# Substitutions in an antibody Fv against a Caulobacter DUF4926 protein

The target was a DUF4926 domain-containing protein from an unclassified Caulobacter.

Target sequence: MLDELDVVALLVDRPDLGLSKGQTGTIVCVYGKREAFEVEFVDDDGFTYGLETFRPEELLKLHFTKAA

Starting Fv, with heavy (HC) and light (LC) chains each numbered sequentially: VH: QVQLPESGPRLVKPSETLSLTCSVSGESISSGGYEWTWIRQHPGKGLEWIGNIDYSGSTNYSPSLKTRLTISIDTSKNQFYLRLNSATAADTAVYYCARVFADEFEGRSIPHGIGVWGQGTTVTVSS VL: DIVMTQSPLSLPVTPGEPASISCRSSQSSLNNRRANIVDWYLQKPGQSPQLLIYLIFIRASGVPDRFSGSGSGTYFTLKISRVEAEDVGVYYCMQLSDLPSTFGQGTKVEIK

Predicted complex (target, then binder):
């Protein structure tokens, strides 16, 4: 289940947004009953280069668990 | 089912105050997560956002109207209100109240859909 | 204030054919670190407006899937894959990203 502050990867190319499958971002807003998500994309210098709305099926939640 | 009937005088004289009430039925206006909103439509023209209020009484006003505009809320009556002082013929319009979903982004309310509209009430400002 | 400019302003249609309405904002919400919040509304003759699409692409409850929304940056589109006679009326886009919220001028869709 996707939630605010989750780190996600794009599951689709979005050339209309200048974004590609596999790019990672952070969920900064959850809309309604998780019908859409606002995702922020930040470059290596800390600048926001994308702030876009996605459907849940366009996003993969990334898990940051220890390797054991 | 949520309904938002508007009520108030349909004829207002120039220089007087235009006052409208939106009565919310089918849910409590005290619930968070909404912006209670006024929108108007001049004869033969498009839609104009006037302003909103949340259940805590926090308001936002259209800059073109804000010097004459007060929006208020009475949660005990399940109503919110529009007052527009110093009315002129330019204020003649159909007035709608509306409920807008709102979430939060960086401490700001983020509206994202006017899902429920009142039926509209025509207010004429004329001598 | 963000100005929303719709095109076309008048759209005569033949039932069964596709239709497309565009909406352009005068500035991007990214410049102020705000999400792009764009809705589409239909006002049928003699009725209050009704929500069709919110958050650029989410169909409101009960809205047929022949309606779709898309867009980013400053350019947004409502498409009707096959127009029906009941789709006549005035369509408005609206930005809710920045105060004051603003509507486009409206696009009148009518059967030709």
């Amino acid at each position: 289940m996707l939630d605010e502050l989750d780190v996600v990867a794009l599951l689709v190319d979005r050339p209309d947004l200048g974004l590609s499958k596999g790019q990672t971002g952070t969920i900064v807003c959850v809309y309604g009953k998780r019908e859409a998500f606002e995702v922020e994309f930040v470059d290596d210098d800390g600048f926001t280069y994308g702030l876009e709305t996605f459907r849940p099926e366009e996003l993969l939640k990334l898990h940051f668990t220890k390797a054991a | 089912q949520v309904q938002l009937p508007e009520s108030g005088p349909r004829l207002v004289k120039p220089s007087e105050t235009l006052s409208l009430t939106c009565s919310v039925s089918g849910e409590s206006i005290s619930s968070g997560g909404y912006e209670w909103t006024w929108i108007r439509q001049h004869p033969g023209k498009g839609l104009e956002w006037i302003g909103n209020i949340d259940y805590s009484g926090s308001t936002n006003y259209s800059p073109s109207l804000k010097t004459r505009l007060t929006i208020s809320i009475d949660t005990s009556k399940n109503q919110f209100y529009l007052r527009l002082n110093s009315a002129t013929a330019a204020d003649t319009a159909v007035y709608y109240c509306a409920r807008v979903f709102a979430d939060e982004f960086e401490g700001r309310s983020i509206p994202h859909g006017i899902g429920v509209w009142g039926q509209g009430t025509t207010v004429t400002v004329s001598s | 204030d963000i100005v929303m400019t719709q095109s076309p302003l008048s759209l005569p249609v033949t039932p069964g054919e596709p239709a497309s309405i565009s909406c352009r904002s005068s500035q991007s919400s990214l410049n102020n670190r705000r999400a792009n919040i764009v809705d589409w509304y239909l006002q049928k003759p003699g009725q209050s407006p009704q929500l069709l699409i919110y958050l650029i692409f989410i169909r409101a409850s009960g809205v047929p899937d022949r309606f779709s929304g898309s867009g980013s940056g400053t350019y947004f589109t409502l498409k009707i894959s096959r127009v029906e006679a009941e789709d006549v009326g005035v369509y408005y886009c609206m930005q809710l990203s920045d105060l004051p919220s603003t509507f486009g001028q409206g696009t009148k869709v009518e059967i030709k």

All structures and binding effects described here were predicted by computation, and none was measured experimentally.

## HC F105Y + LC F57N

The first design, HC F105Y + LC F57N, ranked lower than the starting Fv, which remained the running best. HC Phe105 in CDR-H3 had rested against target Val28 and Leu51. LC Phe57 in CDR-L2 had lain across target Thr53, Phe54 and Arg55, with a backbone hydrogen bond to the arginine. A small, polar asparagine would probably cover that surface poorly, but the variant could not be placed reliably, and neither substitution could be singled out.

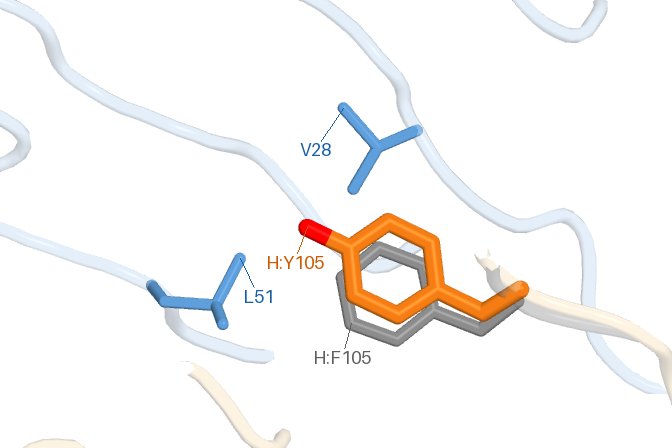
HC F105Y, with the old side chain in gray, the new one in orange, and target Val28 and Leu51 in blue. In every panel, a dashed line is a polar contact in that particular model; a bond that most other predictions lack is treated as absent in the text.

## LC R33N + I37R + Y54M + F57M

The combination LC R33N + I37R + Y54M + F57M was predicted to be harmful and was not kept. In the starting Fv, LC Arg33 in CDR-L1 formed a salt bridge with target Glu40, LC Ile37 leaned on target Tyr31, and framework LC Tyr54 hydrogen-bonded to target Glu35. The design removed the salt bridge's positive charge, the tyrosine hydroxyl and the LC Phe57 ring, and put a charge at a nonpolar contact. Without a dependable model of the complex, their separate costs were unknown.

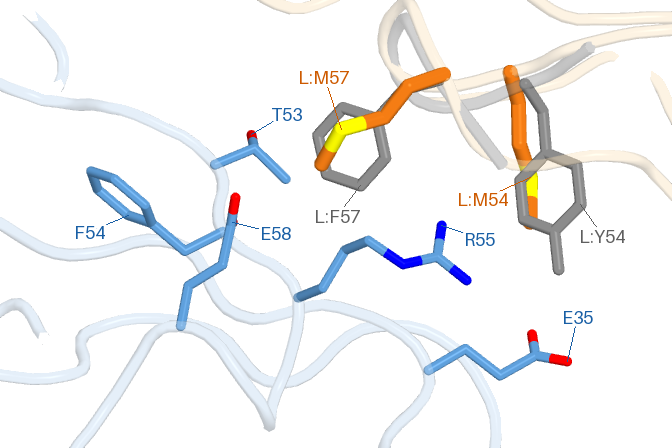
LC F57M and Y54M beside target Glu35, Thr53, Phe54 and Arg55.

## HC F105W + LC R33G + Y54L + F57Y

With HC F105W + LC R33G + Y54L + F57Y, the modelled interaction got weaker, so the starting Fv stood. No convincing binding arrangement emerged. HC position 105 and LC position 57 stayed aromatic, but LC Gly33 could not form a salt bridge with target Glu40, and the LC Leu54 side chain could not hydrogen-bond to target Glu35. Either those losses or the bulkier aromatics may have mattered.

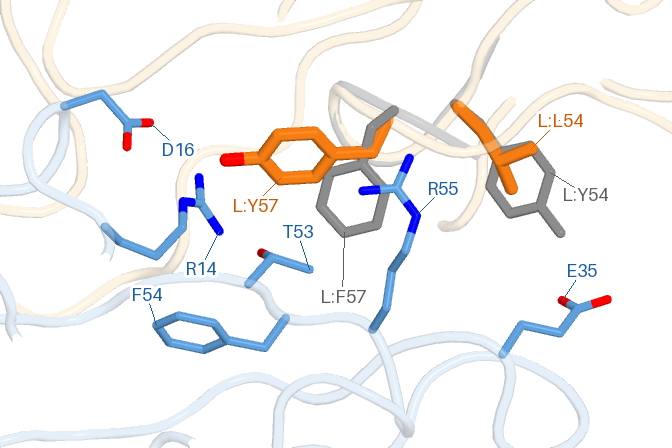
LC F57Y and Y54L, overlaid on the earlier design's pose, near target Glu35, Thr53, Phe54 and Arg55.

## HC I110V + LC Y54R + L55D

The design carrying HC I110V + LC Y54R + L55D was expected to be a weaker binder and was set aside. HC Ile110 in CDR-H3 had only grazed target Tyr31, whereas LC Leu55 in CDR-L2 had packed against it. Aspartate plausibly suited both this aromatic surface and the nearby target Glu35 poorly, although the variant's placement was too uncertain to confirm that.

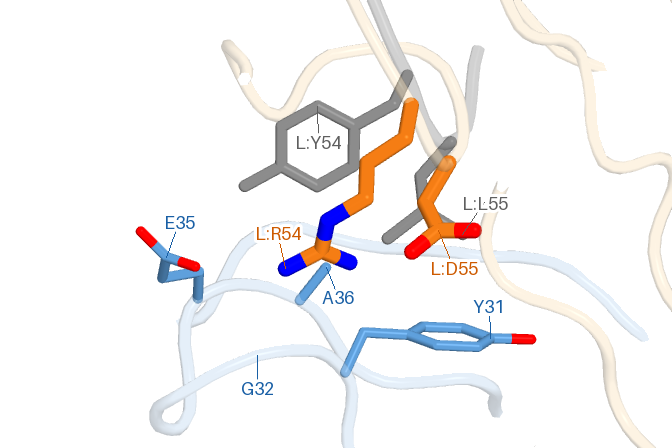
LC L55D and Y54R with target Tyr31, Gly32, Glu35 and Ala36.

## HC I110P + LC L30V + L55G

HC I110P + LC L30V + L55G was computed to be unfavorable, leaving the running best unchanged. LC Leu30 in CDR-L1 had lightly brushed the target from Thr48 to Leu51, and the new contacts could not be established. Valine has less reach, glycine at LC position 55 offers target Tyr31 no side chain, and proline may have reshaped CDR-H3.

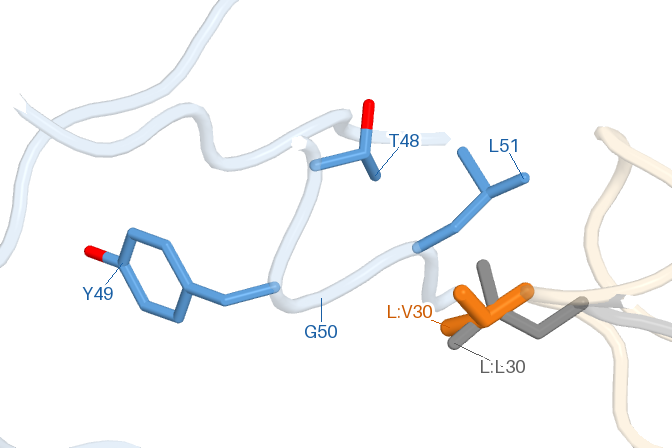
LC L30V next to target Thr48, Tyr49, Gly50 and Leu51.

## HC H112Y + LC I58V

The pair HC H112Y + LC I58V ranked higher and became the running best. In CDR-H3, HC Tyr112 retained the histidine's packing against target Tyr31 and added a hydrogen bond to the backbone of target Gly32, plausibly through its longer reach. In CDR-L2, LC Val58 lay against target Glu35, whereas isoleucine had met target Ala36.

Elsewhere, LC Arg34 gained a hydrogen bond to target Tyr31 and a salt bridge with target Glu38, and the LC Ala35 backbone bonded to that same glutamate. The benefit could not be divided between the substitutions.

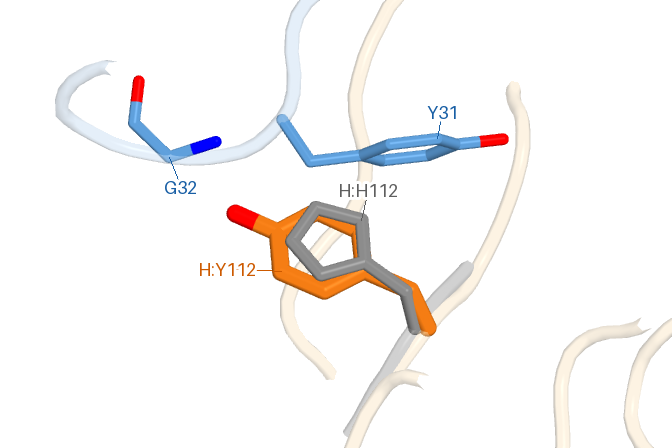
HC H112Y with target Tyr31 and Gly32.

## LC I37L

On its own, LC I37L was predicted to be helpful and was carried forward. In the running best, LC Ile37 made only marginal contact with target Tyr31, but leucine packed against it. HC Ile110 also settled onto that tyrosine, while LC Arg34 lost its salt bridge with target Glu38. Because leucine and isoleucine are isomers, the gain probably came from shape, with branching farther from the backbone fitting the aromatic surface better.

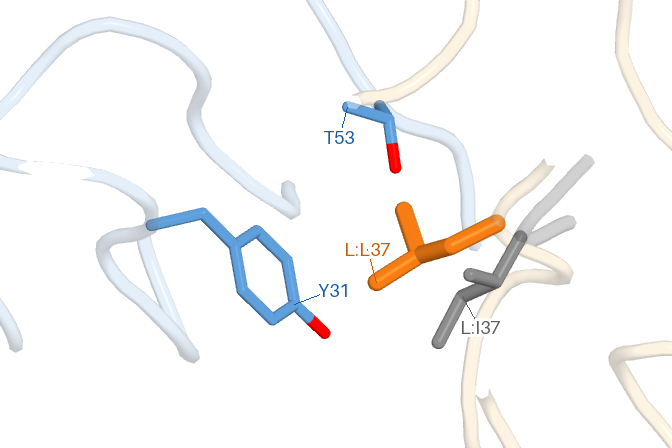
LC I37L beside target Tyr31 and Thr53.

## LC R34Y + Y54F

The modelled interaction got much weaker with LC R34Y + Y54F, and both were discarded. LC Arg34 had hydrogen-bonded to target Tyr31, while LC Tyr54 had both bonded to and rested on target Glu35. Phenylalanine lacks the hydroxyl for that bond, and losing arginine removed a positive charge near target Glu38. Either could have contributed, but no trustworthy complex was obtained.

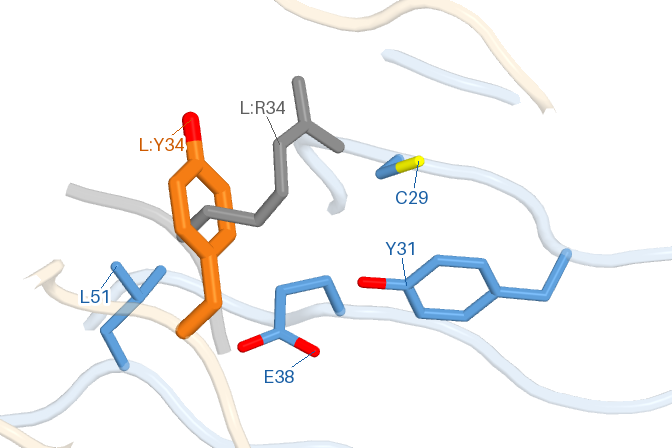
LC R34Y among target Cys29, Tyr31, Glu38 and Leu51.

## HC Y55H + F105Y + LC N32L + S101G

The set HC Y55H + F105Y + LC N32L + S101G was computed to be favorable and gave a new running best. HC Phe105 by now lay against target Glu4 and Cys29. Tyrosine preserved this packing and added a hydrogen bond to the backbone of target Val28, presumably through its hydroxyl. The other substituted positions, in CDR-H2, CDR-L1 and CDR-L3, had no persistent target contact before or after.

New packing also appeared between LC Ser29 and target Leu51, and between LC Leu37 and target Thr53. HC F105Y had earlier belonged to a lower-ranked design, so its own contribution remained uncertain.

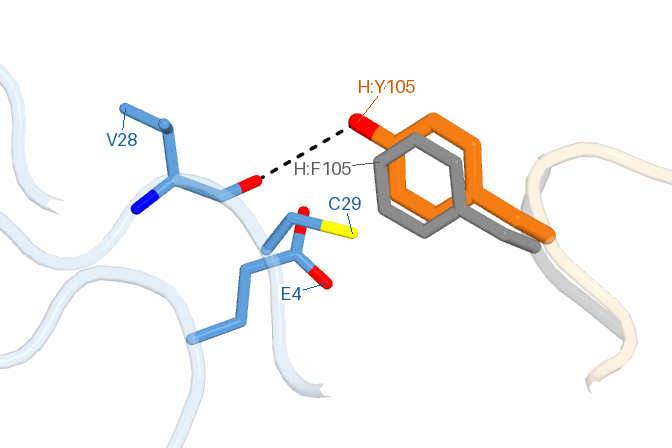
HC F105Y near target Glu4, Val28 and Cys29.

## HC D103W + LC S29I + L55M + F57A

HC D103W + LC S29I + L55M + F57A ranked far lower and was dropped. HC Asp103 in CDR-H3 and LC Ser29 in CDR-L1 had hydrogen-bonded to the target backbone at Gly32 and Leu51, respectively. LC Leu55 had covered target Tyr31 and Ala36, and LC Phe57 had spanned target Ala36 and Thr53 to Arg55. The variant had no well-defined binding mode. Stripping away the phenyl ring while replacing small polar groups with bulky ones probably disrupted the fit.

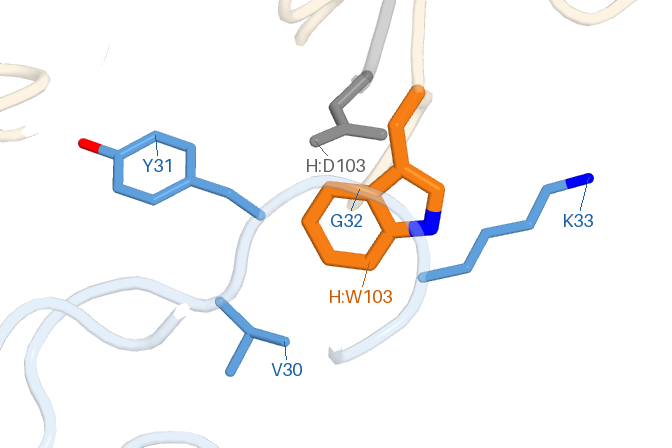
HC D103W, overlaid on the earlier design's pose, with target Val30, Tyr31, Gly32 and Lys33.

## HC N60D + V100A + LC R59Q

The Fv with HC N60D + V100A + LC R59Q was expected to be a stronger binder and replaced the running best. These positions, in CDR-H2, CDR-H3 and CDR-L2, did not consistently touch the target in either form. HC Tyr112 exchanged packing against target Gly32 for the backbone hydrogen bond seen earlier, but the contacts offered no direct explanation for the gain.

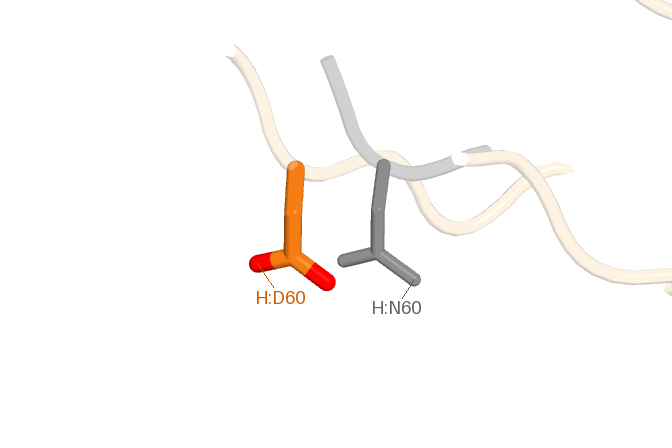
HC N60D, with no target residue close enough to be drawn.

## LC L30M + R34S + L37V

Together, LC L30M + R34S + L37V were predicted to be very harmful and were not retained. LC Met30 kept the leucine's packing along target Thr48 to Gly50 and extended it to Leu51. LC Arg34 had only skimmed target Tyr31, Glu38 and Leu51, and serine no longer reached the tyrosine. LC Val37 lost the leucine's contact with target Tyr31 and scarcely met target Thr53, while LC Ser29 stopped packing against target Leu51. Poorer coverage of target Tyr31 was a plausible cause, consistent with the isolated LC I37L result.

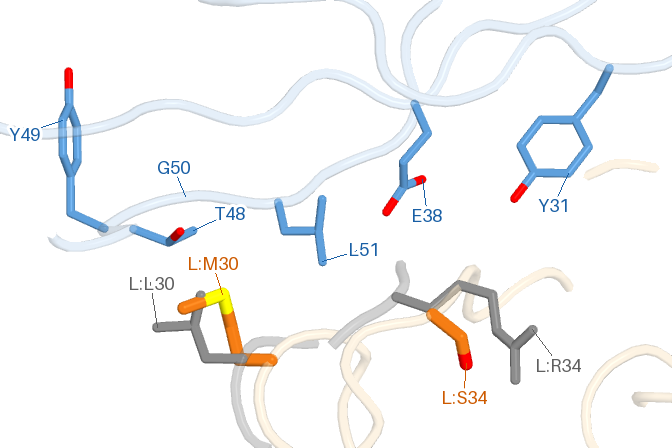
LC L30M and R34S with target Tyr31, Glu38 and Thr48 to Leu51.

## LC N36L + D98H

After LC N36L + D98H, the modelled interaction got stronger, and both substitutions were kept. Neither position, in CDR-L1 and CDR-L3 respectively, held a stable target contact before or after. However, LC Leu30 extended its packing to target Leu51, and LC Ala35 gained packing against target Tyr31 while losing it at target Glu52. LC Ser29 lost its hydrogen bond to the target Leu51 backbone. These shifts suggested an indirect adjustment of CDR-L1.

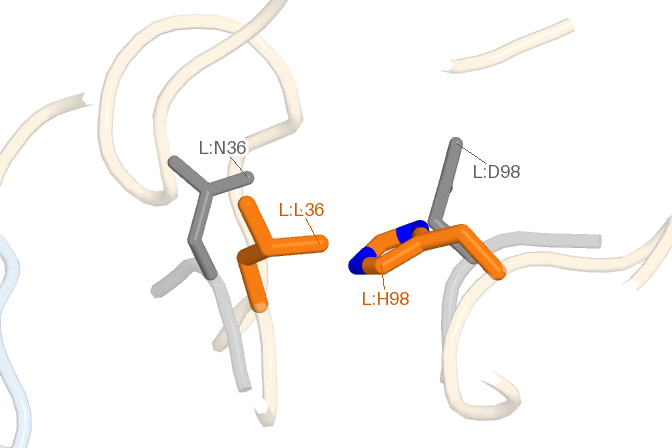
LC N36L and D98H, with no target residue near enough to show.

## HC I110V + LC L30W

HC I110V + LC L30W was computed to be unfavorable, so the running best stood. At HC position 110, valine grazed target Tyr31 much as isoleucine had. LC Trp30 packed only against target Gly50, whereas leucine had followed the whole stretch from Thr48 to Leu51, suggesting that the rigid indole fitted poorly. LC Ser29 recovered its bond to the target Leu51 backbone, but framework LC Ser72 lost a hydrogen bond to target Arg14.

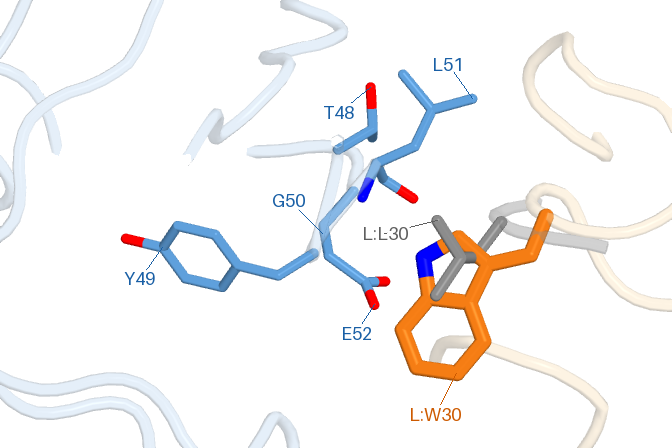
LC L30W alongside target Thr48 to Glu52.

## HC D103T

The single substitution HC D103T was predicted to be harmless but brought no clear gain, and aspartate was retained. Threonine still packed against target Tyr31 but lacked the hydrogen bond to the target Gly32 backbone. That bond therefore appeared dispensable in this setting.

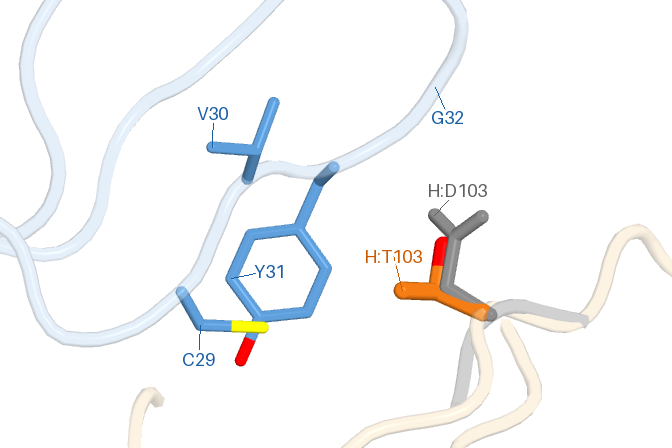
HC D103T beside target Cys29, Val30, Tyr31 and Gly32.

## HC E106R

HC E106R ranked about level with the running best and was not adopted. Neither side chain at this CDR-H3 position engaged the target consistently, which probably explained why reversing the charge mattered so little.

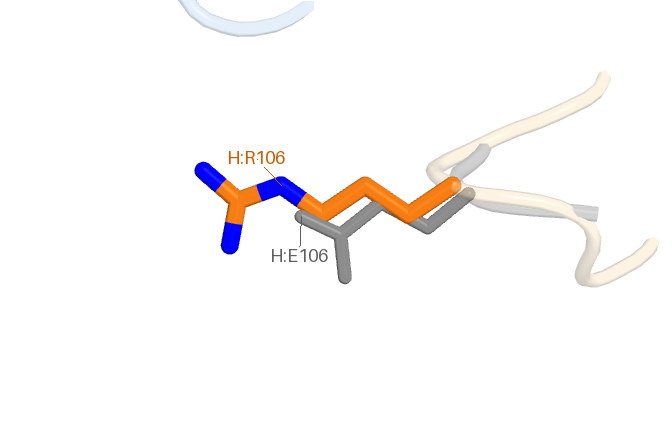
HC E106R, with no target residue within drawing range.

## The overall best design

The best design combined HC Y55H + N60D + V100A + F105Y + H112Y with LC N32L + N36L + I37L + I58V + R59Q + D98H + S101G. It ranked far higher than the starting Fv, and its interface was predicted with confidence.

Final sequence: VH: QVQLPESGPRLVKPSETLSLTCSVSGESISSGGYEWTWIRQHPGKGLEWIGNIDHSGSTDYSPSLKTRLTISIDTSKNQFYLRLNSATAADTAVYYCARAFADEYEGRSIPYGIGVWGQGTTVTVSS VL: DIVMTQSPLSLPVTPGEPASISCRSSQSSLNLRRALLVDWYLQKPGQSPQLLIYLIFVQASGVPDRFSGSGSGTYFTLKISRVEAEDVGVYYCMQLSHLPGTFGQGTKVEIK

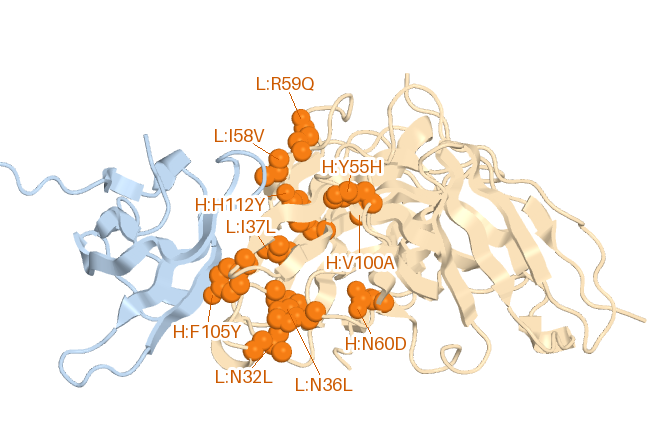
The whole final complex, with the target in pale blue, the binder in pale orange and side chains that differ from the start as orange spheres.

## What the target wants from a binder

The predictions favored close packing around target Tyr31, supplied by LC Ala35, Leu37 and Leu55 and by HC Asp103. The clearest evidence was for leucine over isoleucine at LC position 37, while HC position 103 also accepted threonine. Tyrosines at HC positions 112 and 105, which finally bonded to the target Gly32 backbone and rested on target Cys29 respectively, arrived in favorable combinations, as did LC Val58 against target Glu35.

Around this center, the higher-ranked designs kept a phenyl ring at LC position 57 across target Ala36 and Thr53 to Arg55, a hydroxyl-bearing LC Tyr54 at target Glu35, and an aliphatic LC Leu30 along target Thr48 to Leu51. The LC framework added hydrogen bonds from Gly69, Ser72 and Gly73, positions that were never varied.

The predictions disfavored designs that replaced LC Leu30, Arg33, Arg34, Tyr54, Leu55 or Phe57, or that put a shorter or charged side chain at LC position 37. Those substitutions always came with others, so they mark risks to avoid without establishing the cost of each.